Student: What is the target, and where does the binder sit?

Tutor: It is a phosphoribulokinase/uridine kinase domain-containing protein from Phycisphaerae, possibly just one domain of it. The site is a largely hydrophobic patch of strands, bordered by a helix and several loops.

Student: The target sequence is: MPTPLVIGITGPVGVGKSTLARELSPCVLSTDNYLPDYADVPESERDDPRHADFTTLLQNIADLRAGNPTEAPIWSFHTHRRESITRLHPHPTIVIEGIHALHQTLRTIIDIRVFVEAPACIRWDRWAHLERTGVRGWGVEKAKVFFNNVAEPTFQRWENEYRTAAHVIVRND

The starting design, a two-helix minibinder, is: NDDEEIEKEIKSLEKIIKRLDKRIEELEEELKKSGGDEEIKAEIKSAKKLRRFVKRLKKEAKKQL

Co-folded model of the target and the binder:
């Protein structure tokens, strides 16, 4: 039995990571599901990787690589906290996607490292659409404040490291 | 990235493409033996999608040389 291929897809919010990941495999781990409960952290730190539950993420990946099912968290964009679990099943291709998918904690287990980029205006339009259609639960105005004041500045601090770690940079505009 | 690092990355992607080629061949043989198993068909389709994606990544990396 061949060792699973692990793909890491990073990029700033709204760049289309989740859609790309789902096209590549049914076995997708989103770093969004490992975010802290927002009530437990200051607003400015909510995207900071120091608060991400990489321990659980690594355990989930290790289970899948060993050919075993795993129980992964589901974090809600409506309540901004961990609300449930889901069962993930092994697959020959595992995709890790998210703003911190290429964080150094994860990097050594990733066979293909991808950085996806798109202009901020396009990425904001995509997030705003999710808020307007009720897929996410903040509404456009609150989400815009978070996008400008937290999401973009936080990712910007990590962007150069993740670009340098990537095998390939891909545009999705 | 300098040219040497880009070339290493291209080589890594080529190895992955070869791994996917082999997996697709094995799945196609398994499909024949099974008489058209729908789960195997889906696995072939997924593996071919991934191969196209990795080939696209290789093409993008080559543009950087």
């Amino acid at each position: 039995m061949p060792t699973p291929l692990v793909i890491g897809i990073t990029g700033p919010v709204g760049v289309g990571k989740s859609t790309l990941a789902r096209e590549l495999s049914p076995c997708v781990l989103s770093t969004d599901n490992y975010l802290p409960d927002y009530a437990d952290v200051p607003e400015s730190e909510r995207d900071d990787p120091r608060h991400a539950d990489f321990t659980t993420l690594l355990q989930n990946i290790a289970d899948l690589r060993a050919g075993n099912p795993t129980e992964a968290p589901i974090w809600s964009f409506h309540t901004h906290r961990r609300e449930s679990i889901t069962r993930l099943h092994p697959h020959p291709t595992i995709v890790i996607e998210g703003i911190h998918a290429l964080h150094q904690t994860l990097r050594t287990i990733i066979d293909i490292r991808v950085f996806v980029e798109a202009p901020a205006c396009i990425r904001w339009d995509r997030w705003a659409h999710l808020e307007r259609t009720g897929v996410r639960g903040w509404g456009v105005e609150k989400a815009k404040v978070f996008f400008n004041n937290v999401a973009e500045p936080t990712f910007q601090r990590w962007e150069n490291e993740y670009r340098t770690a990537a095998h390939v940079i891909v545009r999705n505009d | 990235n300098d040219d040497e690092e880009i070339e290493k990355e291209i080589k890594s992607l080529e190895k992955i493409i070869k791994r996917l080629d082999k997996r697709i061949e094995e799945l196609e043989e398994e499909l024949k033996k099974s008489g058209g198993d729908e789960e195997i068909k889906a696995e072939i389709k997924s593996a071919k999608k991934l191969r196209r994606f990795v080939k696209r990544l290789k093409k993008e990396a080559k543009k950087q040389l």

How are its mutants compared?

Tutor: Each is set against the working design, the best so far. The structures, and every verdict on whether a swap helps, harms or preserves binding, are computed rather than measured.

Student: What does Ala61→Leu do, in the binder's second helix?

Tutor: The modelled interaction is essentially unchanged. Alanine grazes target Val168, and the larger leucine only brushes that residue and His167. The starting design stays.

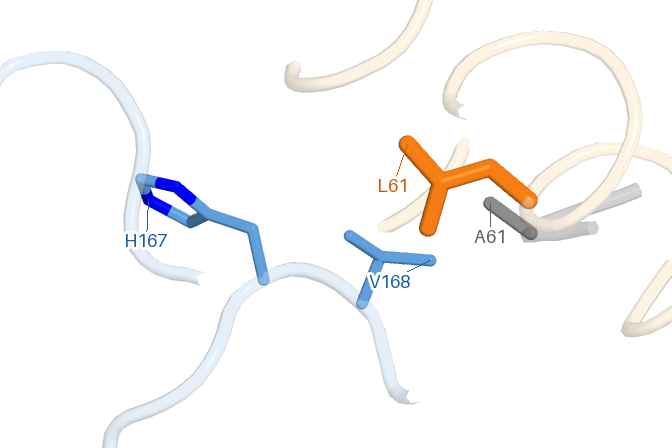
Ala61→Leu beside target His167 and Val168, with the old side chain gray, the new one orange and target residues blue. Each close-up shows one of several predicted models, with close polar atoms joined by dashes; some don't hold up in repeat predictions, and the text doesn't count them.

Student: And Glu9→Asn, in the first helix?

Tutor: The modelled interaction gets much stronger. Glutamate rests against target His167; asparagine keeps that contact and adds a hydrogen bond to its backbone. A short amide, able to donate as well as accept hydrogen bonds, probably suits this loop. Binder Ala61 also settles against target Val168, and binder Gln64 bonds to the backbone of target Ile169. This becomes the working design.

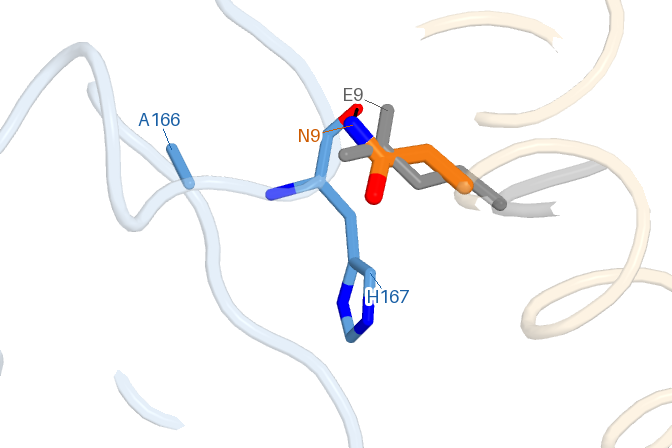
Glu9→Asn with target Ala166 and His167.

Student: What about Glu43→Ile, in the second helix?

Tutor: It weakens the modelled interaction. Glutamate lies against target Pro92, whereas isoleucine finds no lasting contact, perhaps because it is shorter and less flexible. Binder Glu60 also leaves target Val168. Glu43 stays.

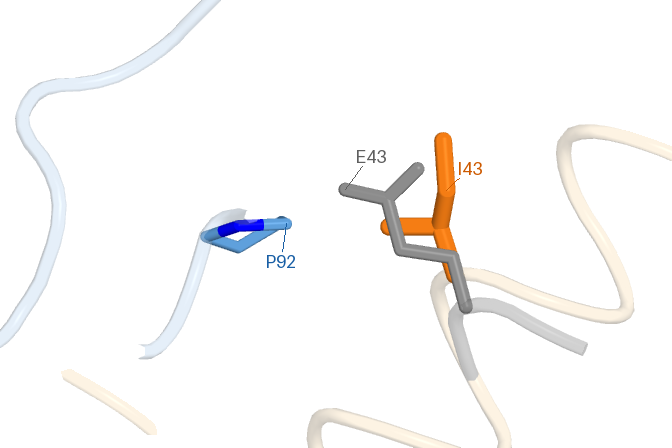
Glu43→Ile with target Pro92.

Student: Suppose Arg19→Leu, Lys49→Arg and Glu60→Tyr come together?

Tutor: The modelled interaction is far weaker, and the mutant is dropped. Originally, Arg19 and Lys49 hydrogen-bond to the backbones of target Thr3 and Glu23 respectively, and Glu60 leans on target Val168. The mutant cannot be placed reliably on the target, and no single swap can be blamed.

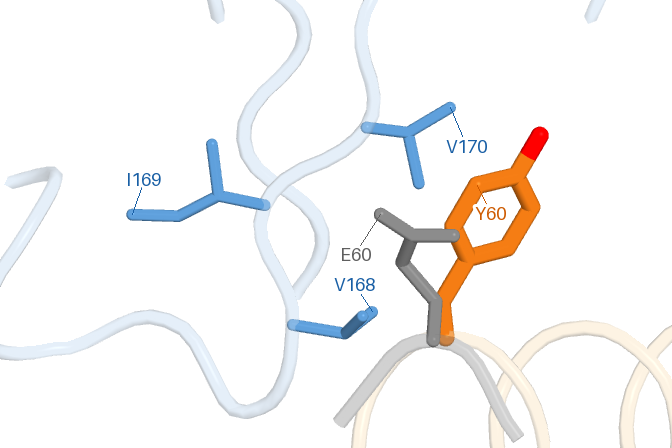
Glu60→Tyr with target Val168, Ile169 and Val170.

Student: How does Phe53→Asp fare, midway along the second helix?

Tutor: Here the modelled interaction weakens sharply. The ring covers target Leu20 and Leu24, while aspartate reaches only Leu24. Shrinking the side chain and putting a charge among leucines is probably costly, despite new contacts from binder Leu13 and Val54 to target Ile112. Phe53 is retained.

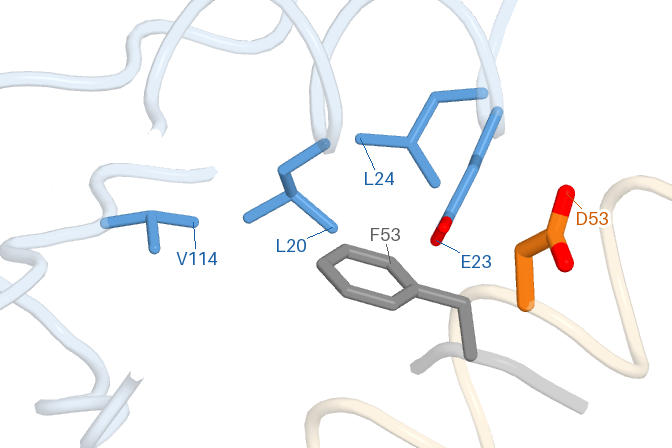
Phe53→Asp with target Leu20, Glu23, Leu24 and Val114.

Student: What happens with Lys22→Arg, Ser46→His and Ala61→Leu combined?

Tutor: The modelled interaction gets stronger, and all three enter the working design. Serine only skims target His91, but histidine lies against it and hydrogen-bonds to target Thr93. Leu61 adds target His167 to alanine's contact with Val168, while binder Leu57 loses target Val114. Neither residue at 22 holds a contact. Histidine's polar ring is a plausible contributor, especially as Ala61→Leu alone was neutral earlier, but nothing isolates it.

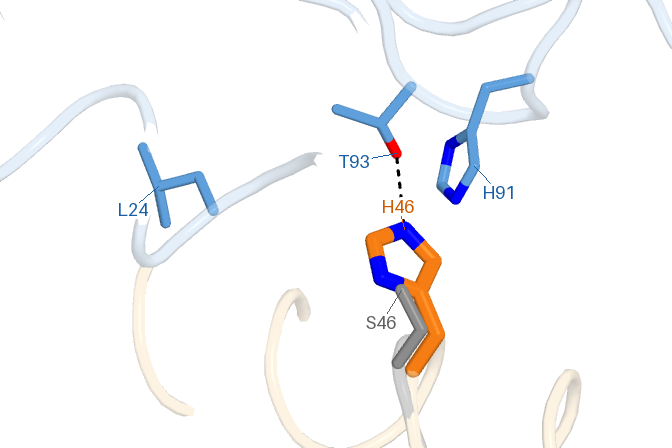
Ser46→His with target Leu24, His91 and Thr93.

Student: And Ile16→Arg, in the first helix?

Tutor: A much weaker modelled interaction results. Isoleucine nestles against target Leu5, Asp111 and Ile112; with arginine, no dependable bound arrangement emerges. A long, charged side chain probably fits poorly against the two hydrophobic residues, even with an aspartate nearby. Ile16 remains.

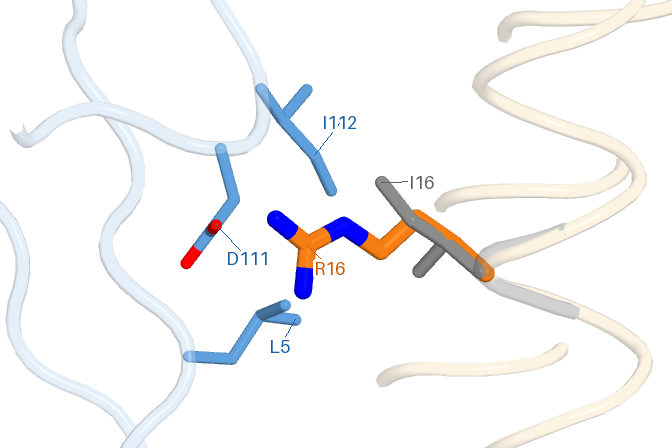
Ile16→Arg, overlaid on the earlier design's pose, with target Leu5, Asp111 and Ile112.

Student: Does Lys45→Glu, in the second helix, matter?

Tutor: The modelled interaction holds level. Neither side chain keeps in touch with the target, which may be why reversing the charge is tolerated. The working design keeps lysine.

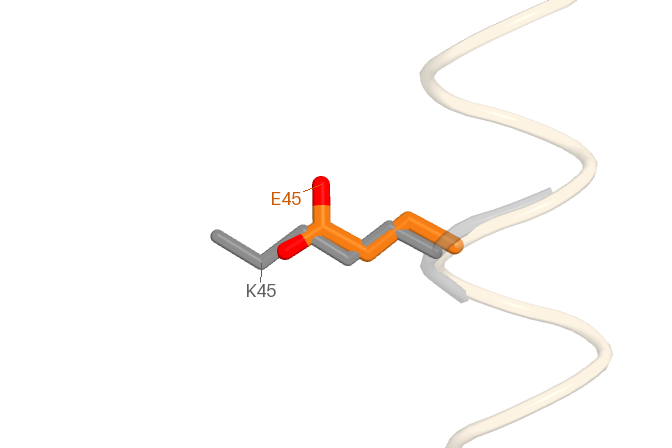
Lys45→Glu, with no target residue near enough to draw.

Student: What about Leu57→Phe, further along that helix?

Tutor: The modelled interaction gets far weaker. Leucine touches target Val168, and phenylalanine extends to Ile112, Val114 and Val170 as well. Binder Glu43 picks up target Pro92, but binder Leu61 loses target Val168. The ring may crowd the strands and shift the helix, though the contacts alone don't explain the loss. Leu57 stays.

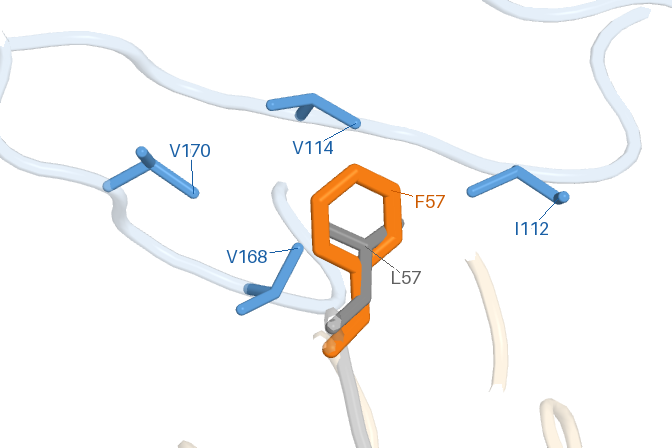
Leu57→Phe with target Ile112, Val114, Val168 and Val170.

Student: How does Arg19→Tyr do, in the first helix?

Tutor: It greatly weakens the modelled interaction and is set aside. Arginine hydrogen-bonds to the backbone of target Thr3, whereas tyrosine merely grazes Thr3 and neighboring Pro2. A stiff, uncharged ring may suit this spot less than a flexible, positive side chain.

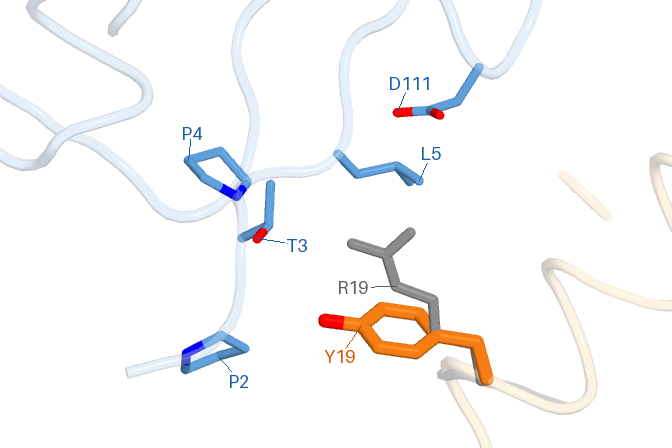
Arg19→Tyr with target Pro2, Thr3, Pro4, Leu5 and Asp111.

Student: And Arg19→Ile with Leu50→Phe and Leu61→Phe?

Tutor: The modelled interaction is much weaker, so none is kept. Beforehand, Arg19 bonds to target Thr3, Leu50 sits on target Leu5 and Thr93, and Leu61 meets target His167 and Val168. Afterward, the binder's placement is uncertain. Lost charge or added bulk could be responsible, but the effects can't be separated.

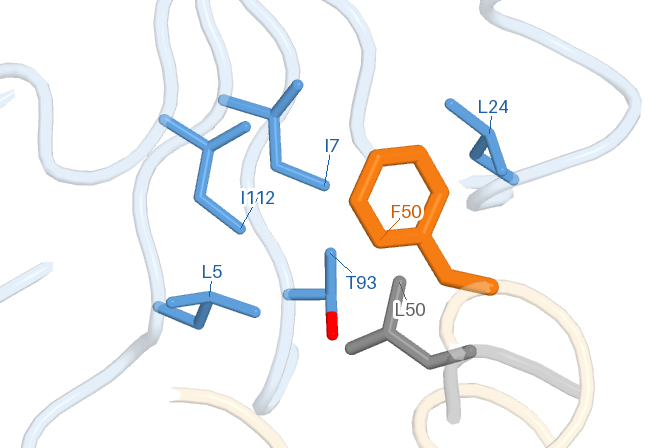
Leu50→Phe with target Leu5, Ile7, Leu24, Thr93 and Ile112.

Student: What does Gln64→Glu do, near the binder's C-terminus?

Tutor: There is no real change in the modelled interaction. Glutamine's hydrogen bond to the backbone of target Ile169 disappears, and glutamate forms nothing lasting in its place. That bond apparently contributes little, perhaps because helix ends are mobile. Gln64 stays.

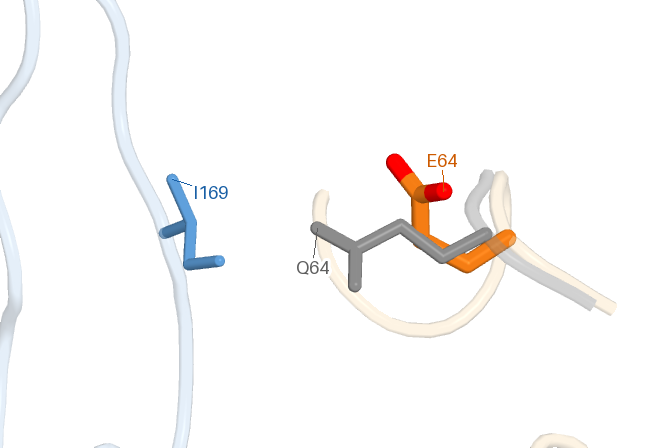
Gln64→Glu with target Ile169.

Student: How about Asn9→Ala, His46→Gln and Leu61→Val together?

Tutor: They make the modelled interaction far weaker and are discarded. The swaps replace Asn9's link to target His167, His46's ring beside target His91 and Thr93, and Leu61's contact with target His167 and Val168. No trustworthy pose remains. Alanine cannot make asparagine's side-chain hydrogen bond, but its share of the loss is unknown.

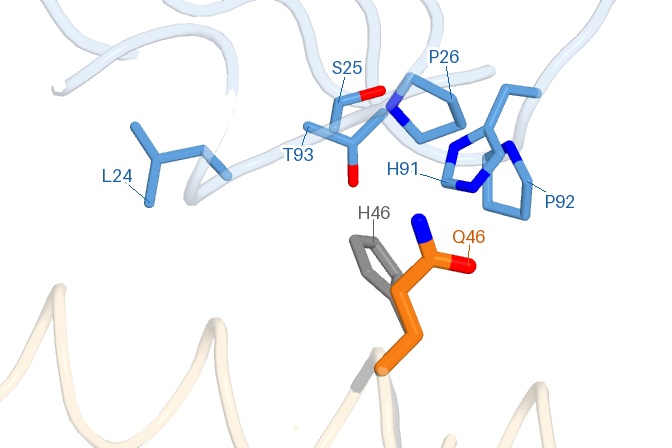
His46→Gln, overlaid on the earlier design's pose, with target residues including His91, Pro92 and Thr93.

Student: And Arg56→Lys, in the second helix?

Tutor: The modelled interaction stays about the same. Both are positive, and neither engages the target steadily. The working design is unaltered.

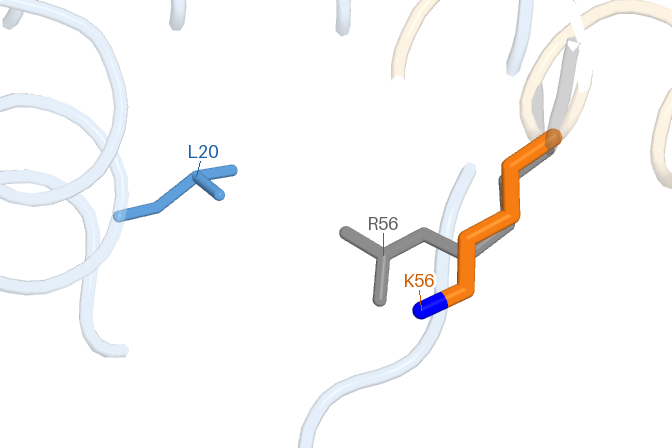
Arg56→Lys with target Leu20.

Student: What about Lys41→Leu, earlier in that helix?

Tutor: It makes little difference to the modelled interaction. Like lysine, leucine is out of the target's reach, so its hydrophobic surface has nothing there to cover. Lys41 is retained.

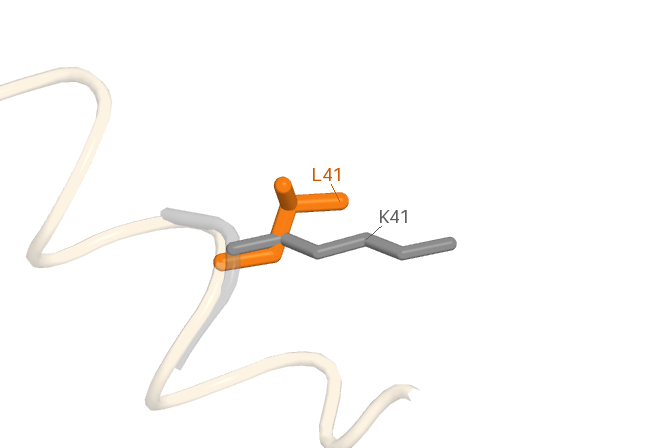
Lys41→Leu, with no target residue close enough to show.

Student: What comes of Leu50→Ile, in the same helix?

Tutor: The modelled interaction gets stronger. Leucine contacts target Leu5 and Thr93, whereas isoleucine rests on target Leu24. Binder Lys49 also gains target Leu24, binder Phe53 reaches target Ile7, and binder Glu43 meets target Pro92. Branching closer to the backbone may let the helix seat better without sacrificing hydrophobicity. This is now the working design.

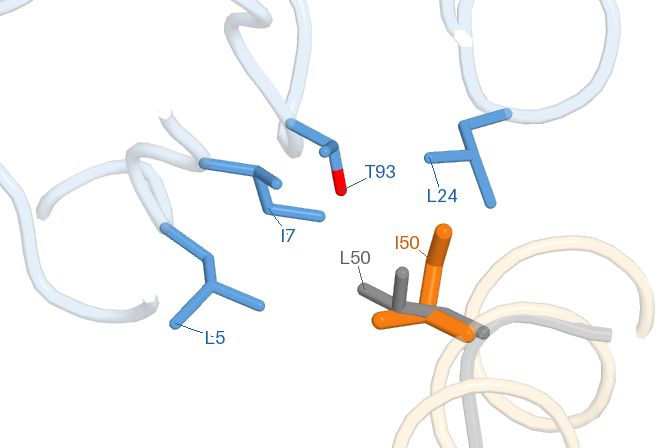
Leu50→Ile with target Leu5, Ile7, Leu24 and Thr93.

Student: How does Arg19→Lys compare?

Tutor: The modelled interaction is roughly preserved. Lysine loses the hydrogen bond to target Thr3 and has no steady partner, while binder His46 gains packing against target Thr93. Since tyrosine fared badly, a flexible, positive side chain may matter more here than that particular bond. Arg19 stays.

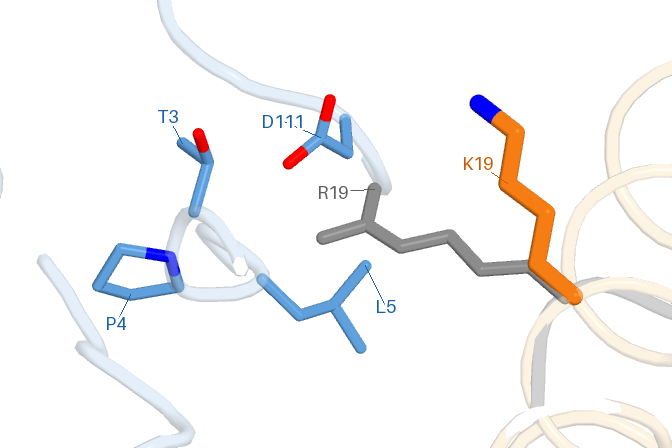
Arg19→Lys with target Thr3, Pro4, Leu5 and Asp111.

Student: And Ile16→Arg, His46→Tyr and Glu60→Ser in one mutant?

Tutor: The modelled interaction becomes much weaker. Arg16 forms a salt bridge with target Asp111 and keeps Ile112, but loses Leu5. Tyr46 retains histidine's partners and adds a hydrogen bond to the backbone of target Leu24. Ser60 only brushes target Val168, where glutamate packed, and Ile169. Binder Glu43 and Lys49 also lose packing contacts. Arg16 is a suspect, having done poorly alone, but the other swaps may contribute. None is carried forward.

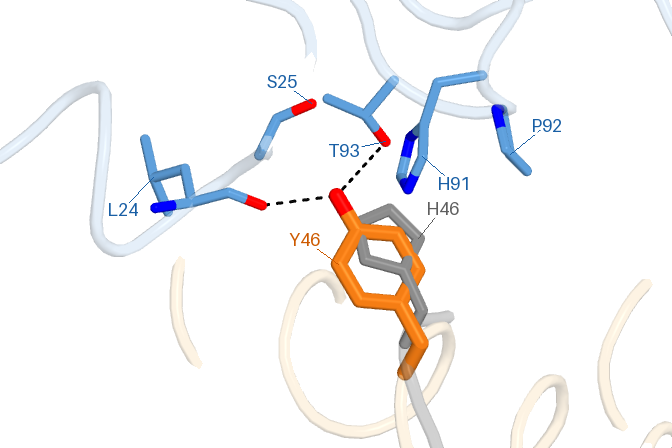
His46→Tyr with target Leu24, Ser25, His91, Pro92 and Thr93.

Student: What does Val54→Thr do, in the second helix?

Tutor: The modelled interaction neither gains nor loses much. Valine skims target Ile112, and threonine sits more snugly against it, joined by binder Leu13. Their similar shapes probably make the hydroxyl tolerable. Val54 remains.

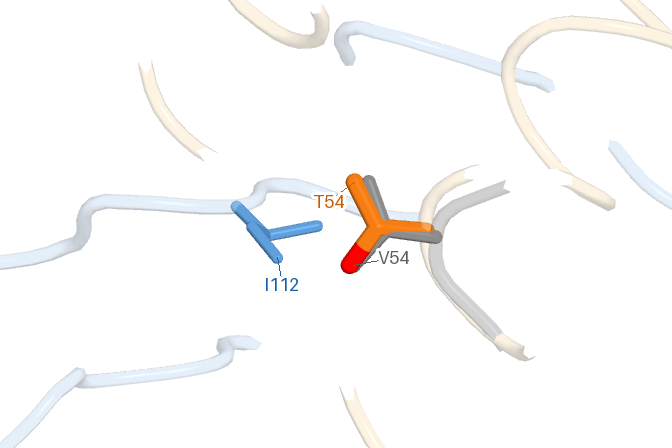
Val54→Thr with target Ile112.

Student: Which design comes out best overall?

Tutor: The one carrying Glu9→Asn, Lys22→Arg, Ser46→His, Leu50→Ile and Ala61→Leu. Its modelled interaction is far stronger than the starting design's, and its interface is confidently predicted.

Its sequence is: NDDEEIEKNIKSLEKIIKRLDRRIEELEEELKKSGGDEEIKAEIKHAKKIRRFVKRLKKELKKQL

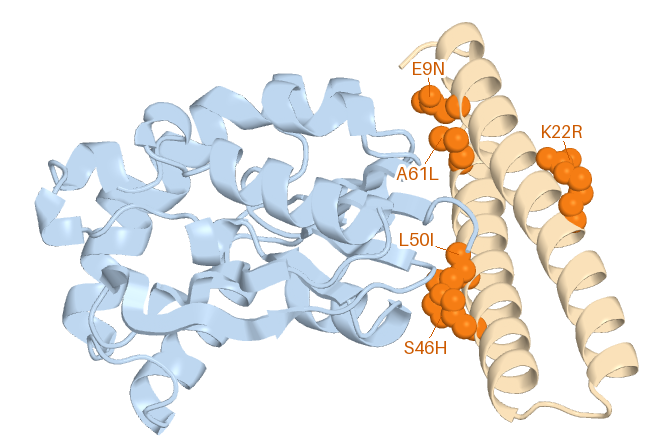
The final complex, with the target pale blue, the binder pale orange and side chains that differ from the start as orange spheres.

Student: So what does this target want from a binder?

Tutor: The predictions favor a closely fitted hydrophobic center: binder Ile16 on target Leu5 and Ile112, Ile50 on target Leu24, Phe53 on target Ile7 and Leu24, and Leu57 on target Val168.

Around it, they favor polar side chains. Binder Asn9 bonds to the backbone of target His167, arginine or lysine suits position 19, and Glu43 reaches target Pro92. Binder His46, against target His91 and Thr93, belongs here too, though it was never tested alone. Binder positions 41, 45, 54, 56 and 64 tolerate the swaps tried.

The predictions disfavor arginine at 16, aspartate at 53, phenylalanine at 57, tyrosine at 19 and isoleucine at 43. Above all, avoid putting charge or extra bulk into the hydrophobic center, even where it appears to add contacts.